# Sequence changes in a nanobody against a Halomonas urease-associated protein

The target was a urease-associated protein from Halomonas sp. HAL1.

Target sequence: MLQLRPNCECCDKDLPPDAAAVICSFECTFCPECANGVLAGSCPNCGGHFSPRPVRPSHLLDKYPASSERIVKAP

Starting nanobody, numbered sequentially like the target: QVQLVESGGGLVRTGGSLRLSCAASGSISSLSTTKWYRQAPGLQREWIATIFSRGLVVYASSVEGRFTGSRENEETVYLYLNNLEPEDTAVYYCEVRDHPIRESYWGQGTQVTVSS

Modelled complex:
Amino acid sequence: MLQLRPNCECCDKDLPPDAAAVICSFECTFCPECANGVLAGSCPNCGGHFSPRPVRPSHLLDKYPASSERIVKAP
Amino acid sequence: QVQLVESGGGLVRTGGSLRLSCAASGSISSLSTTKWYRQAPGLQREWIATIFSRGLVVYASSVEGRFTGSRENEETVYLYLNNLEPEDTAVYYCEVRDHPIRESYWGQGTQVTVSS
């Protein structure tokens, strides 16, 4: 299932699960501003195009939460 | 399990330069993203640069024009720090995201200290 990654991988802005975001086929995740701007519509890792990231219905986020992998692990 | 090691930190005077490296102990997919962060004592972690697998590098405005990121290969990435200021003093961390296998790796950090 989609991870719903927590931030734009280009500019690091927060992308909560209900925010407008785009994904490539590997779920590289970007804000629309970076996707249309510096990325010019192509994923900087795979070269593929973007699709709008679907919003997970809020009542399902309790059981199936978005990814929080932004936190630095303790040493 | 892949381990990341940052290196190249140290003590340097204002205006000085350092080269940081981020090296993986194992194989990383060619479809990976490396990010650089820094954290000074008592402050939140700050994103500073992103290096994509196809060669694009993007920078935070606080470091643009002074820092340069480059990829040597899938396992090794550099961050060149130029015109360093005391405000750049922090522990610098790299994160690698391996997109096909959905794994992220973090290093333990390397200390950069800039004296006036």

All structures, and all judgments of whether a mutation helped binding, came from computation rather than measurement.

## Trial 1: L56F

With L56F, the nanobody's predicted grip on the target loosened. In CDR2, leucine had rested against the target's helical V38, whereas phenylalanine lay against target P44. The larger ring may have fitted poorly beside the helix, and a new hydrogen bond from framework R45 to the backbone of target V72 did not compensate.

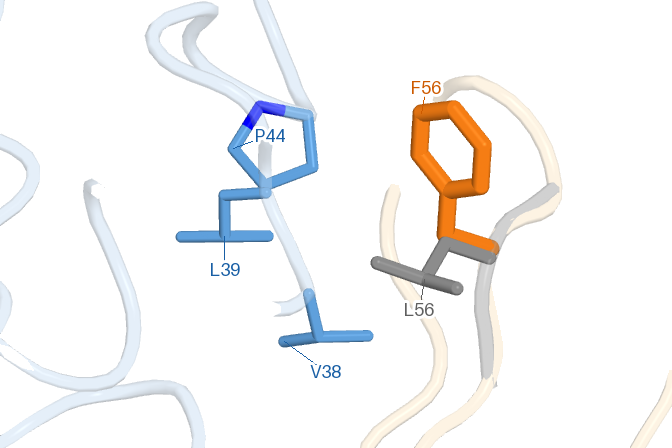
L56F near target V38, L39 and P44, with the old side chain gray, the new one orange and target residues blue. Throughout, dashed lines are the polar contacts of just the one model drawn; the text follows the consensus of the predictions, so the two can differ.

## Trial 2: R54M/L56I/R102N

The R54M/L56I/R102N mutant showed greatly diminished predicted binding. In CDR2, M54 kept arginine's contacts, including the backbone hydrogen bond to target P44, but I56 left target V38 and only grazed P44. In CDR3, R102 had formed a salt bridge with target E27 and a hydrogen bond to the backbone of target M1. Asparagine offered only a hydrogen bond to target Q3. The losses at 56 and 102 were the likelier causes.

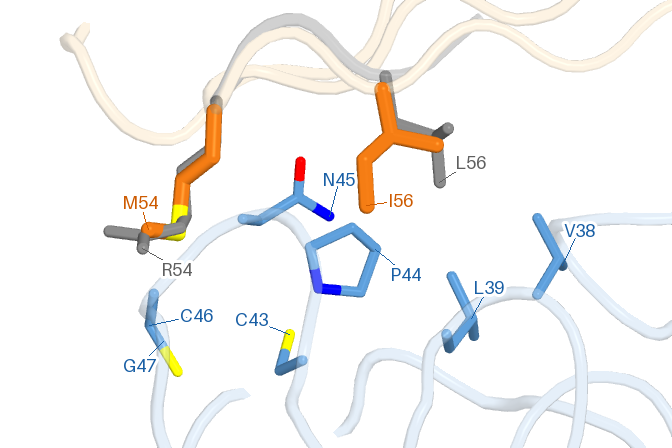
R54M and L56I beside target V38, L39 and C43 through G47.

## Trial 3: S32A/S53L/P100A

When S32A/S53L/P100A was tried, modelled binding dropped sharply. Position 32 in CDR1 remained marginal. In CDR2, S53 had been hydrogen bonded to target N45 through both backbone and side chain, and leucine lost these bonds, perhaps because it was too bulky to sit so close. In CDR3, alanine gave up most of proline's contact with target F26.

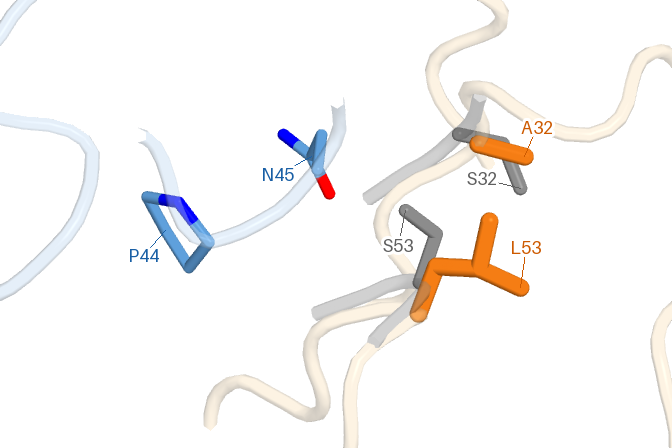
S53L and S32A near target P44 and N45.

## Trial 4: V58D/R97K/R102K

V58D/R97K/R102K was expected to make binding much weaker. The variant could not be placed reliably on the target, so its contacts were unknown. Aspartate put a charge where CDR2 valine had touched target C10. In CDR3, the lysines kept the charge of arginines that had paired with target E69 and E27, but had less reach and hydrogen-bonding capacity. Any of these changes could have contributed.

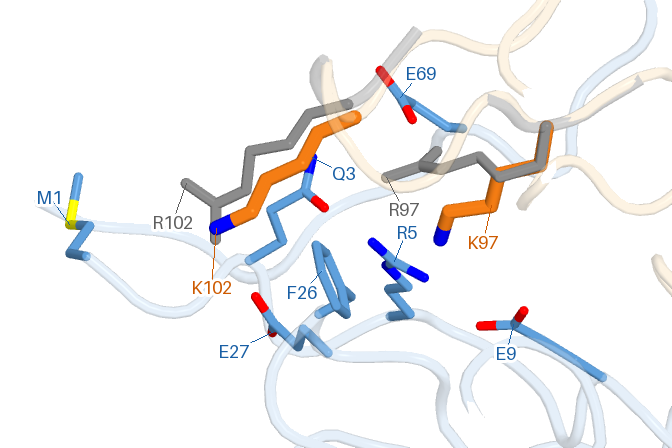
R102K and R97K laid onto the earlier design's pose, near target M1, Q3, R5, E27 and E69.

## Trial 5: T33S/V58W

The T33S/V58W pair underperformed the current lead in predicted binding. In CDR1, serine lost the hydrogen bond that T33 had made to target N45, possibly because threonine's methyl group had helped orient the hydroxyl. W58 kept contact with target C10 and also reached V38, but the added surface brought no net benefit.

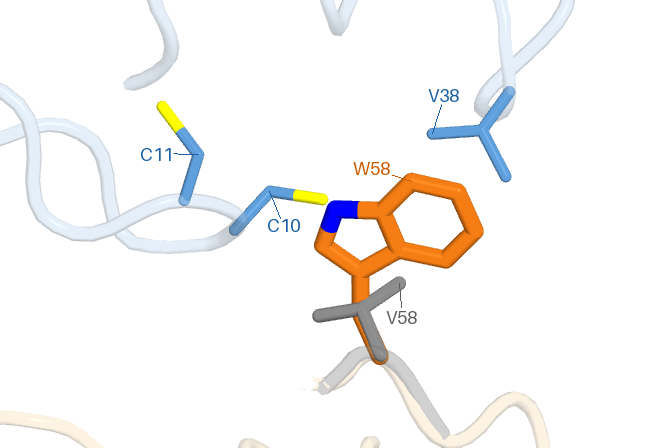
V58W beside target C10, C11 and V38.

## Trial 6: L31I/S53A/R97Y

L31I/S53A/R97Y was predicted to bind more tightly and became the current lead. In CDR1, I31 added target N45 to leucine's contacts with F26 and C46. A53 kept its backbone hydrogen bond and packing with target N45, suggesting that small size mattered more here than a hydroxyl.

Y97 only brushed target Q3 and R5. It gave up arginine's hydrogen bond to Q3 and salt bridge to E69, but also removed a positive charge beside R5. Better packing and less repulsion may have outweighed the lost bonds, which included a salt bridge from binder K35 to target D12.

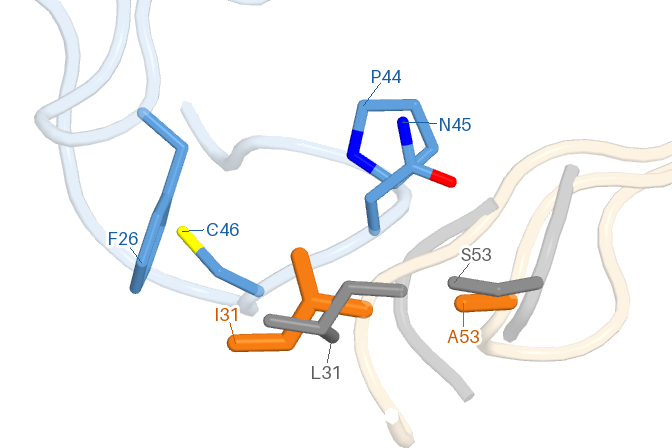
L31I and S53A with target F26, P44, N45 and C46.

## Trial 7: I31V/F52A/A53V

The predicted grip of the I31V/F52A/A53V variant loosened greatly, and no dependable binding pose emerged. In CDR2, F52 had spanned target E9, C10, F30 and P44, so removing its ring was a plausible cause. However, V31 also offered less surface to target F26, and V53 added branching close to target N45.

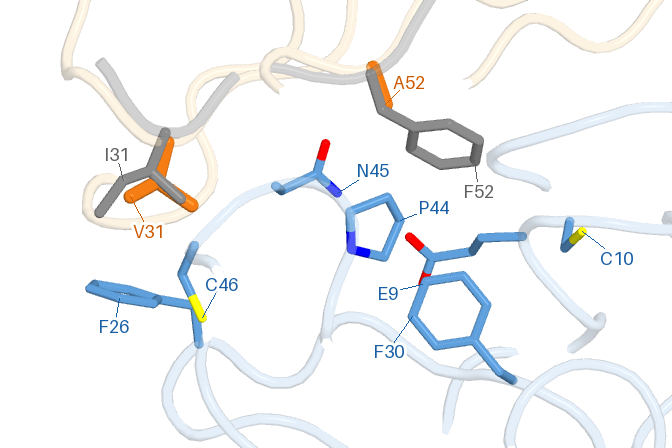
I31V and F52A near target E9, C10, F26, F30 and P44 through C46.

## Trial 8: V58A/R102N

Predicted binding was diminished in the V58A/R102N mutant. A58 still touched target C10, but nearby binder L56 lost contact with target V38. N102 could not form the salt bridge to target E27 and scarcely reached Q3 and R5. As in trial 2, this suggested that the charge pair was useful, although R102N was not tested alone.

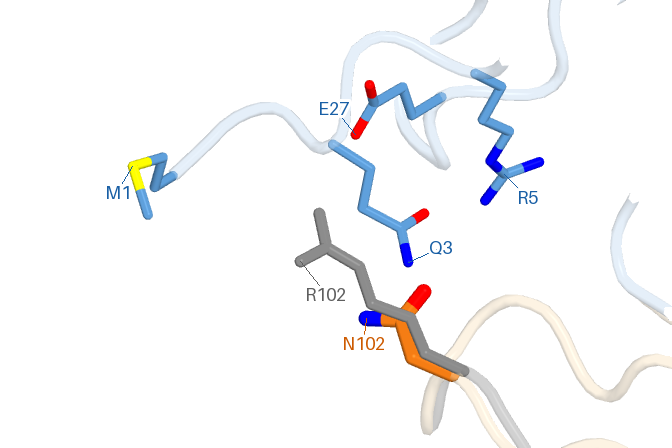
R102N near target M1, Q3, R5 and E27.

## Trial 9: Y97M

With Y97M, modelled binding fell. Tyrosine had made only slight contact with target Q3 and R5, and methionine made no lasting contact at all. So small a difference did not readily explain the result, though the rigid ring may have supported the shape of CDR3.

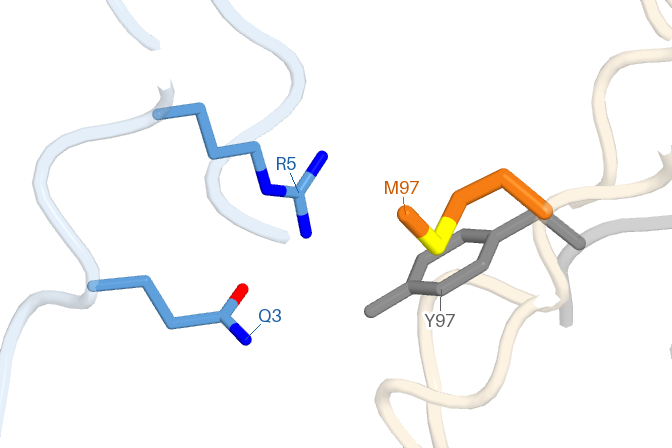
Y97M near target Q3 and R5.

## Trial 10: R54L/E95W

R54L/E95W was expected to strengthen binding and became the current lead. L54 kept the backbone hydrogen bond to target P44 and the packing on P44 and N45, while giving up C46 and G47. In CDR3, position 95 exchanged a glancing contact with target V72 for one with R5. Binder T33 and K35 gained contacts with target E9, whereas binder H99 lost hydrogen bonds to target R5 and N45. Leucine may have suited the nonpolar ring of P44, but neither mutation was isolated.

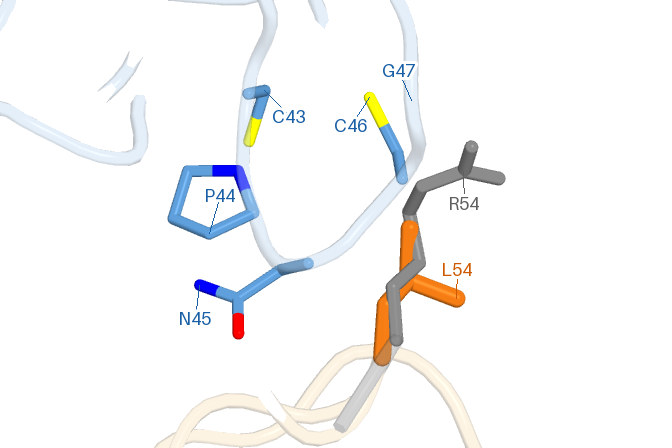
R54L beside target C43 through G47.

## Trial 11: S30E/T33A

The S30E/T33A pair fell short of the current lead in predicted binding. Position 30 in CDR1 stayed at the fringe of target N45. Alanine, lacking a hydroxyl, lost the hydrogen bonds from T33 to target E9 and N45. Binder H99 regained its hydrogen bonds, but links to target D12 and Q3 disappeared. Together with trial 5, this pointed to a preference for threonine at 33.

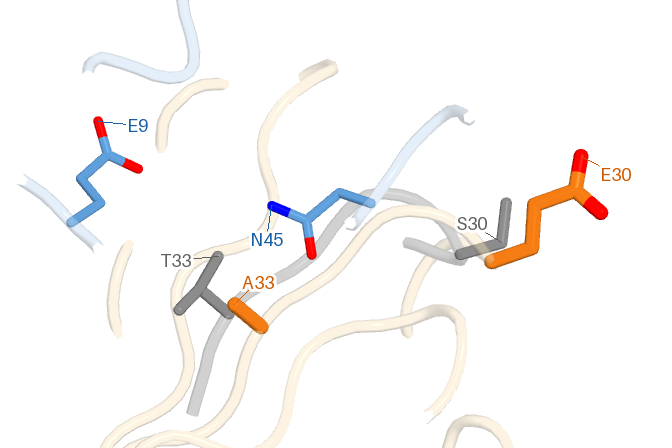
T33A and S30E near target E9 and N45.

## Trial 12: K35F

The K35F variant was predicted to bind more tightly and became the current lead. In the previous lead, this CDR1 lysine had formed a salt bridge with target D12 and a hydrogen bond to the backbone of E9. Phenylalanine instead lay against I71 and V72 in the target's C-terminal loop, and binder W47, W95 and Y97 joined it there. This single mutation appeared to assemble a hydrophobic cluster worth more than the polar contacts lost at E9 and D12.

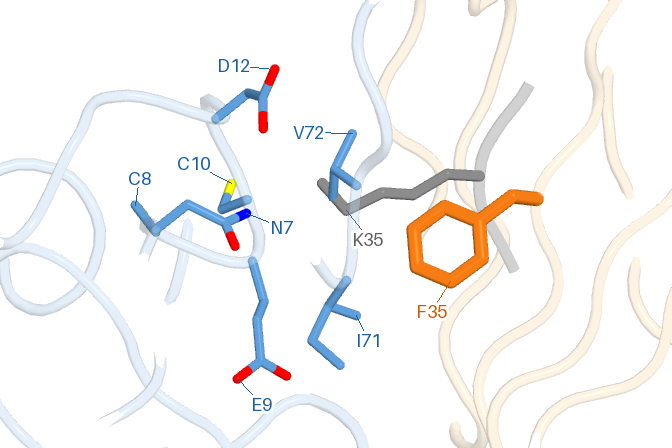
K35F with target E9, D12, I71 and V72.

## Trial 13: I31L/F35K/L54R

With I31L/F35K/L54R, which restored three starting residues, the predicted grip loosened greatly. L31 lost target N45. K35 touched target V72 but not I71, and binder W47 withdrew from V72. R54 regained target C46 and G47 without rescuing the design. Disruption of the hydrophobic cluster probably contributed, in keeping with trial 12.

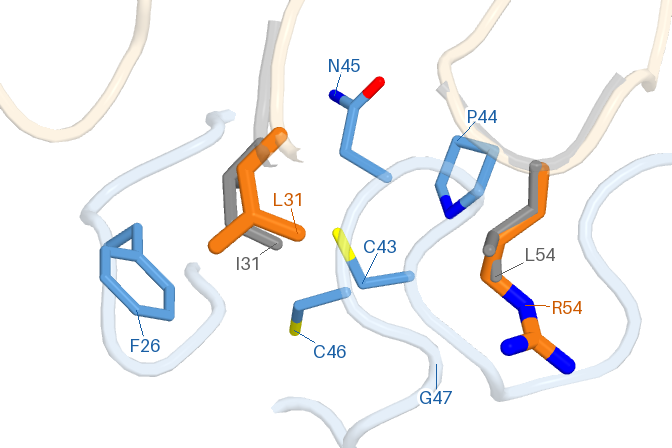
L54R and I31L near target F26 and C43 through G47.

## Trial 14: I31L/R102Y

The I31L/R102Y mutant had diminished predicted binding. L31 again kept target F26 and C46 but lost N45. Y102 stayed against target Q3 but could not pair with E27. Either loss could have outweighed the new contacts that binder F52, W95 and Y97 made with target E9, E69 and R5, respectively.

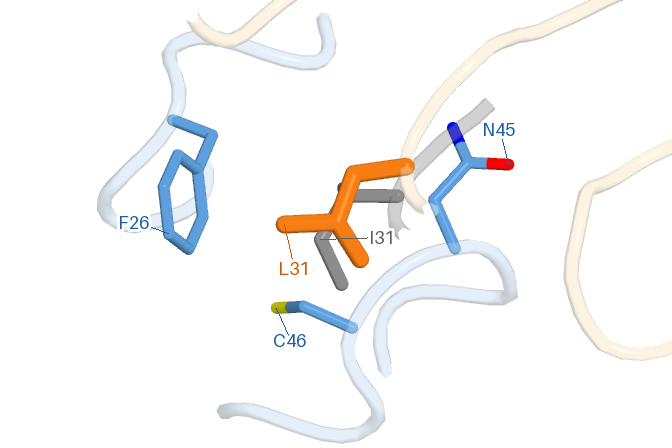
I31L beside target F26, N45 and C46.

## Trial 15: V58L/W95E/P100V

When V58L/W95E/P100V was tried, modelled binding rose, and the variant became the current lead. The longer L58 settled against target C10, which valine had by then only skimmed. Restoring glutamate at 95 gave up target I71 but formed a salt bridge with K73, a residue that framework Y37 now also touched. V100 preserved the contact with target F26. The charge pair and fuller packing were both plausible sources of the gain.

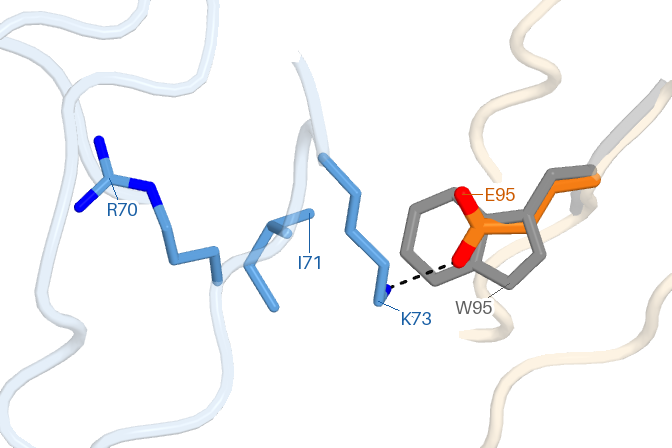
W95E near target R70, I71 and K73.

## Trial 16: I31M

I31M was expected to make binding neither stronger nor weaker, and it was not carried forward. Methionine touched the same target residues as isoleucine, F26, N45 and C46, suggesting that either nonpolar side chain could fill this site.

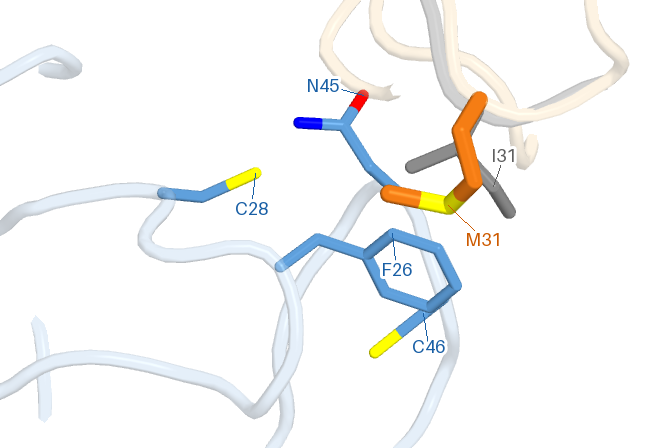
I31M with target F26, C28, N45 and C46.

## Final design

The best design came from trial 15 and carried L31I/K35F/S53A/R54L/V58L/R97Y/P100V. Its interface was modelled with confidence, and its predicted binding was far better than that of the starting nanobody.

Final sequence: QVQLVESGGGLVRTGGSLRLSCAASGSISSISTTFWYRQAPGLQREWIATIFALGLVLYASSVEGRFTGSRENEETVYLYLNNLEPEDTAVYYCEVYDHVIRESYWGQGTQVTVSS

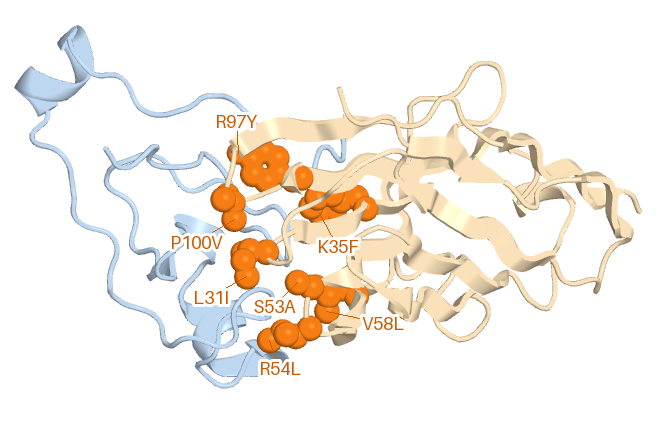
The final complex, with the target pale blue, the binder pale orange and side chains that differ from the start as orange spheres.

## What the target favored

Around target F26 and the P44–C46 loop, the predictions favored isoleucine or methionine at binder position 31, threonine at 33 to hydrogen bond with N45, and a small residue at 53. Binder A53 and L54 held this loop through backbone hydrogen bonds, with H99 also bonding to N45. Nonpolar side chains covered the adjacent surface: binder F52 on target C10, F30 and P44, L58 on C10, and V100 on F26.

At the target's C-terminal loop, the predictions favored phenylalanine over lysine at binder position 35, with W47 and Y97 completing an aromatic cluster on target I71 and V72. The best design also paired binder E95 with target K73 and binder R102 with target E27.

The single mutations argued against phenylalanine at binder position 56 and methionine at 97. Predicted binding also fell whenever T33, F52 or R102 was replaced, or position 53 received leucine or valine, although these changes were only tested alongside others.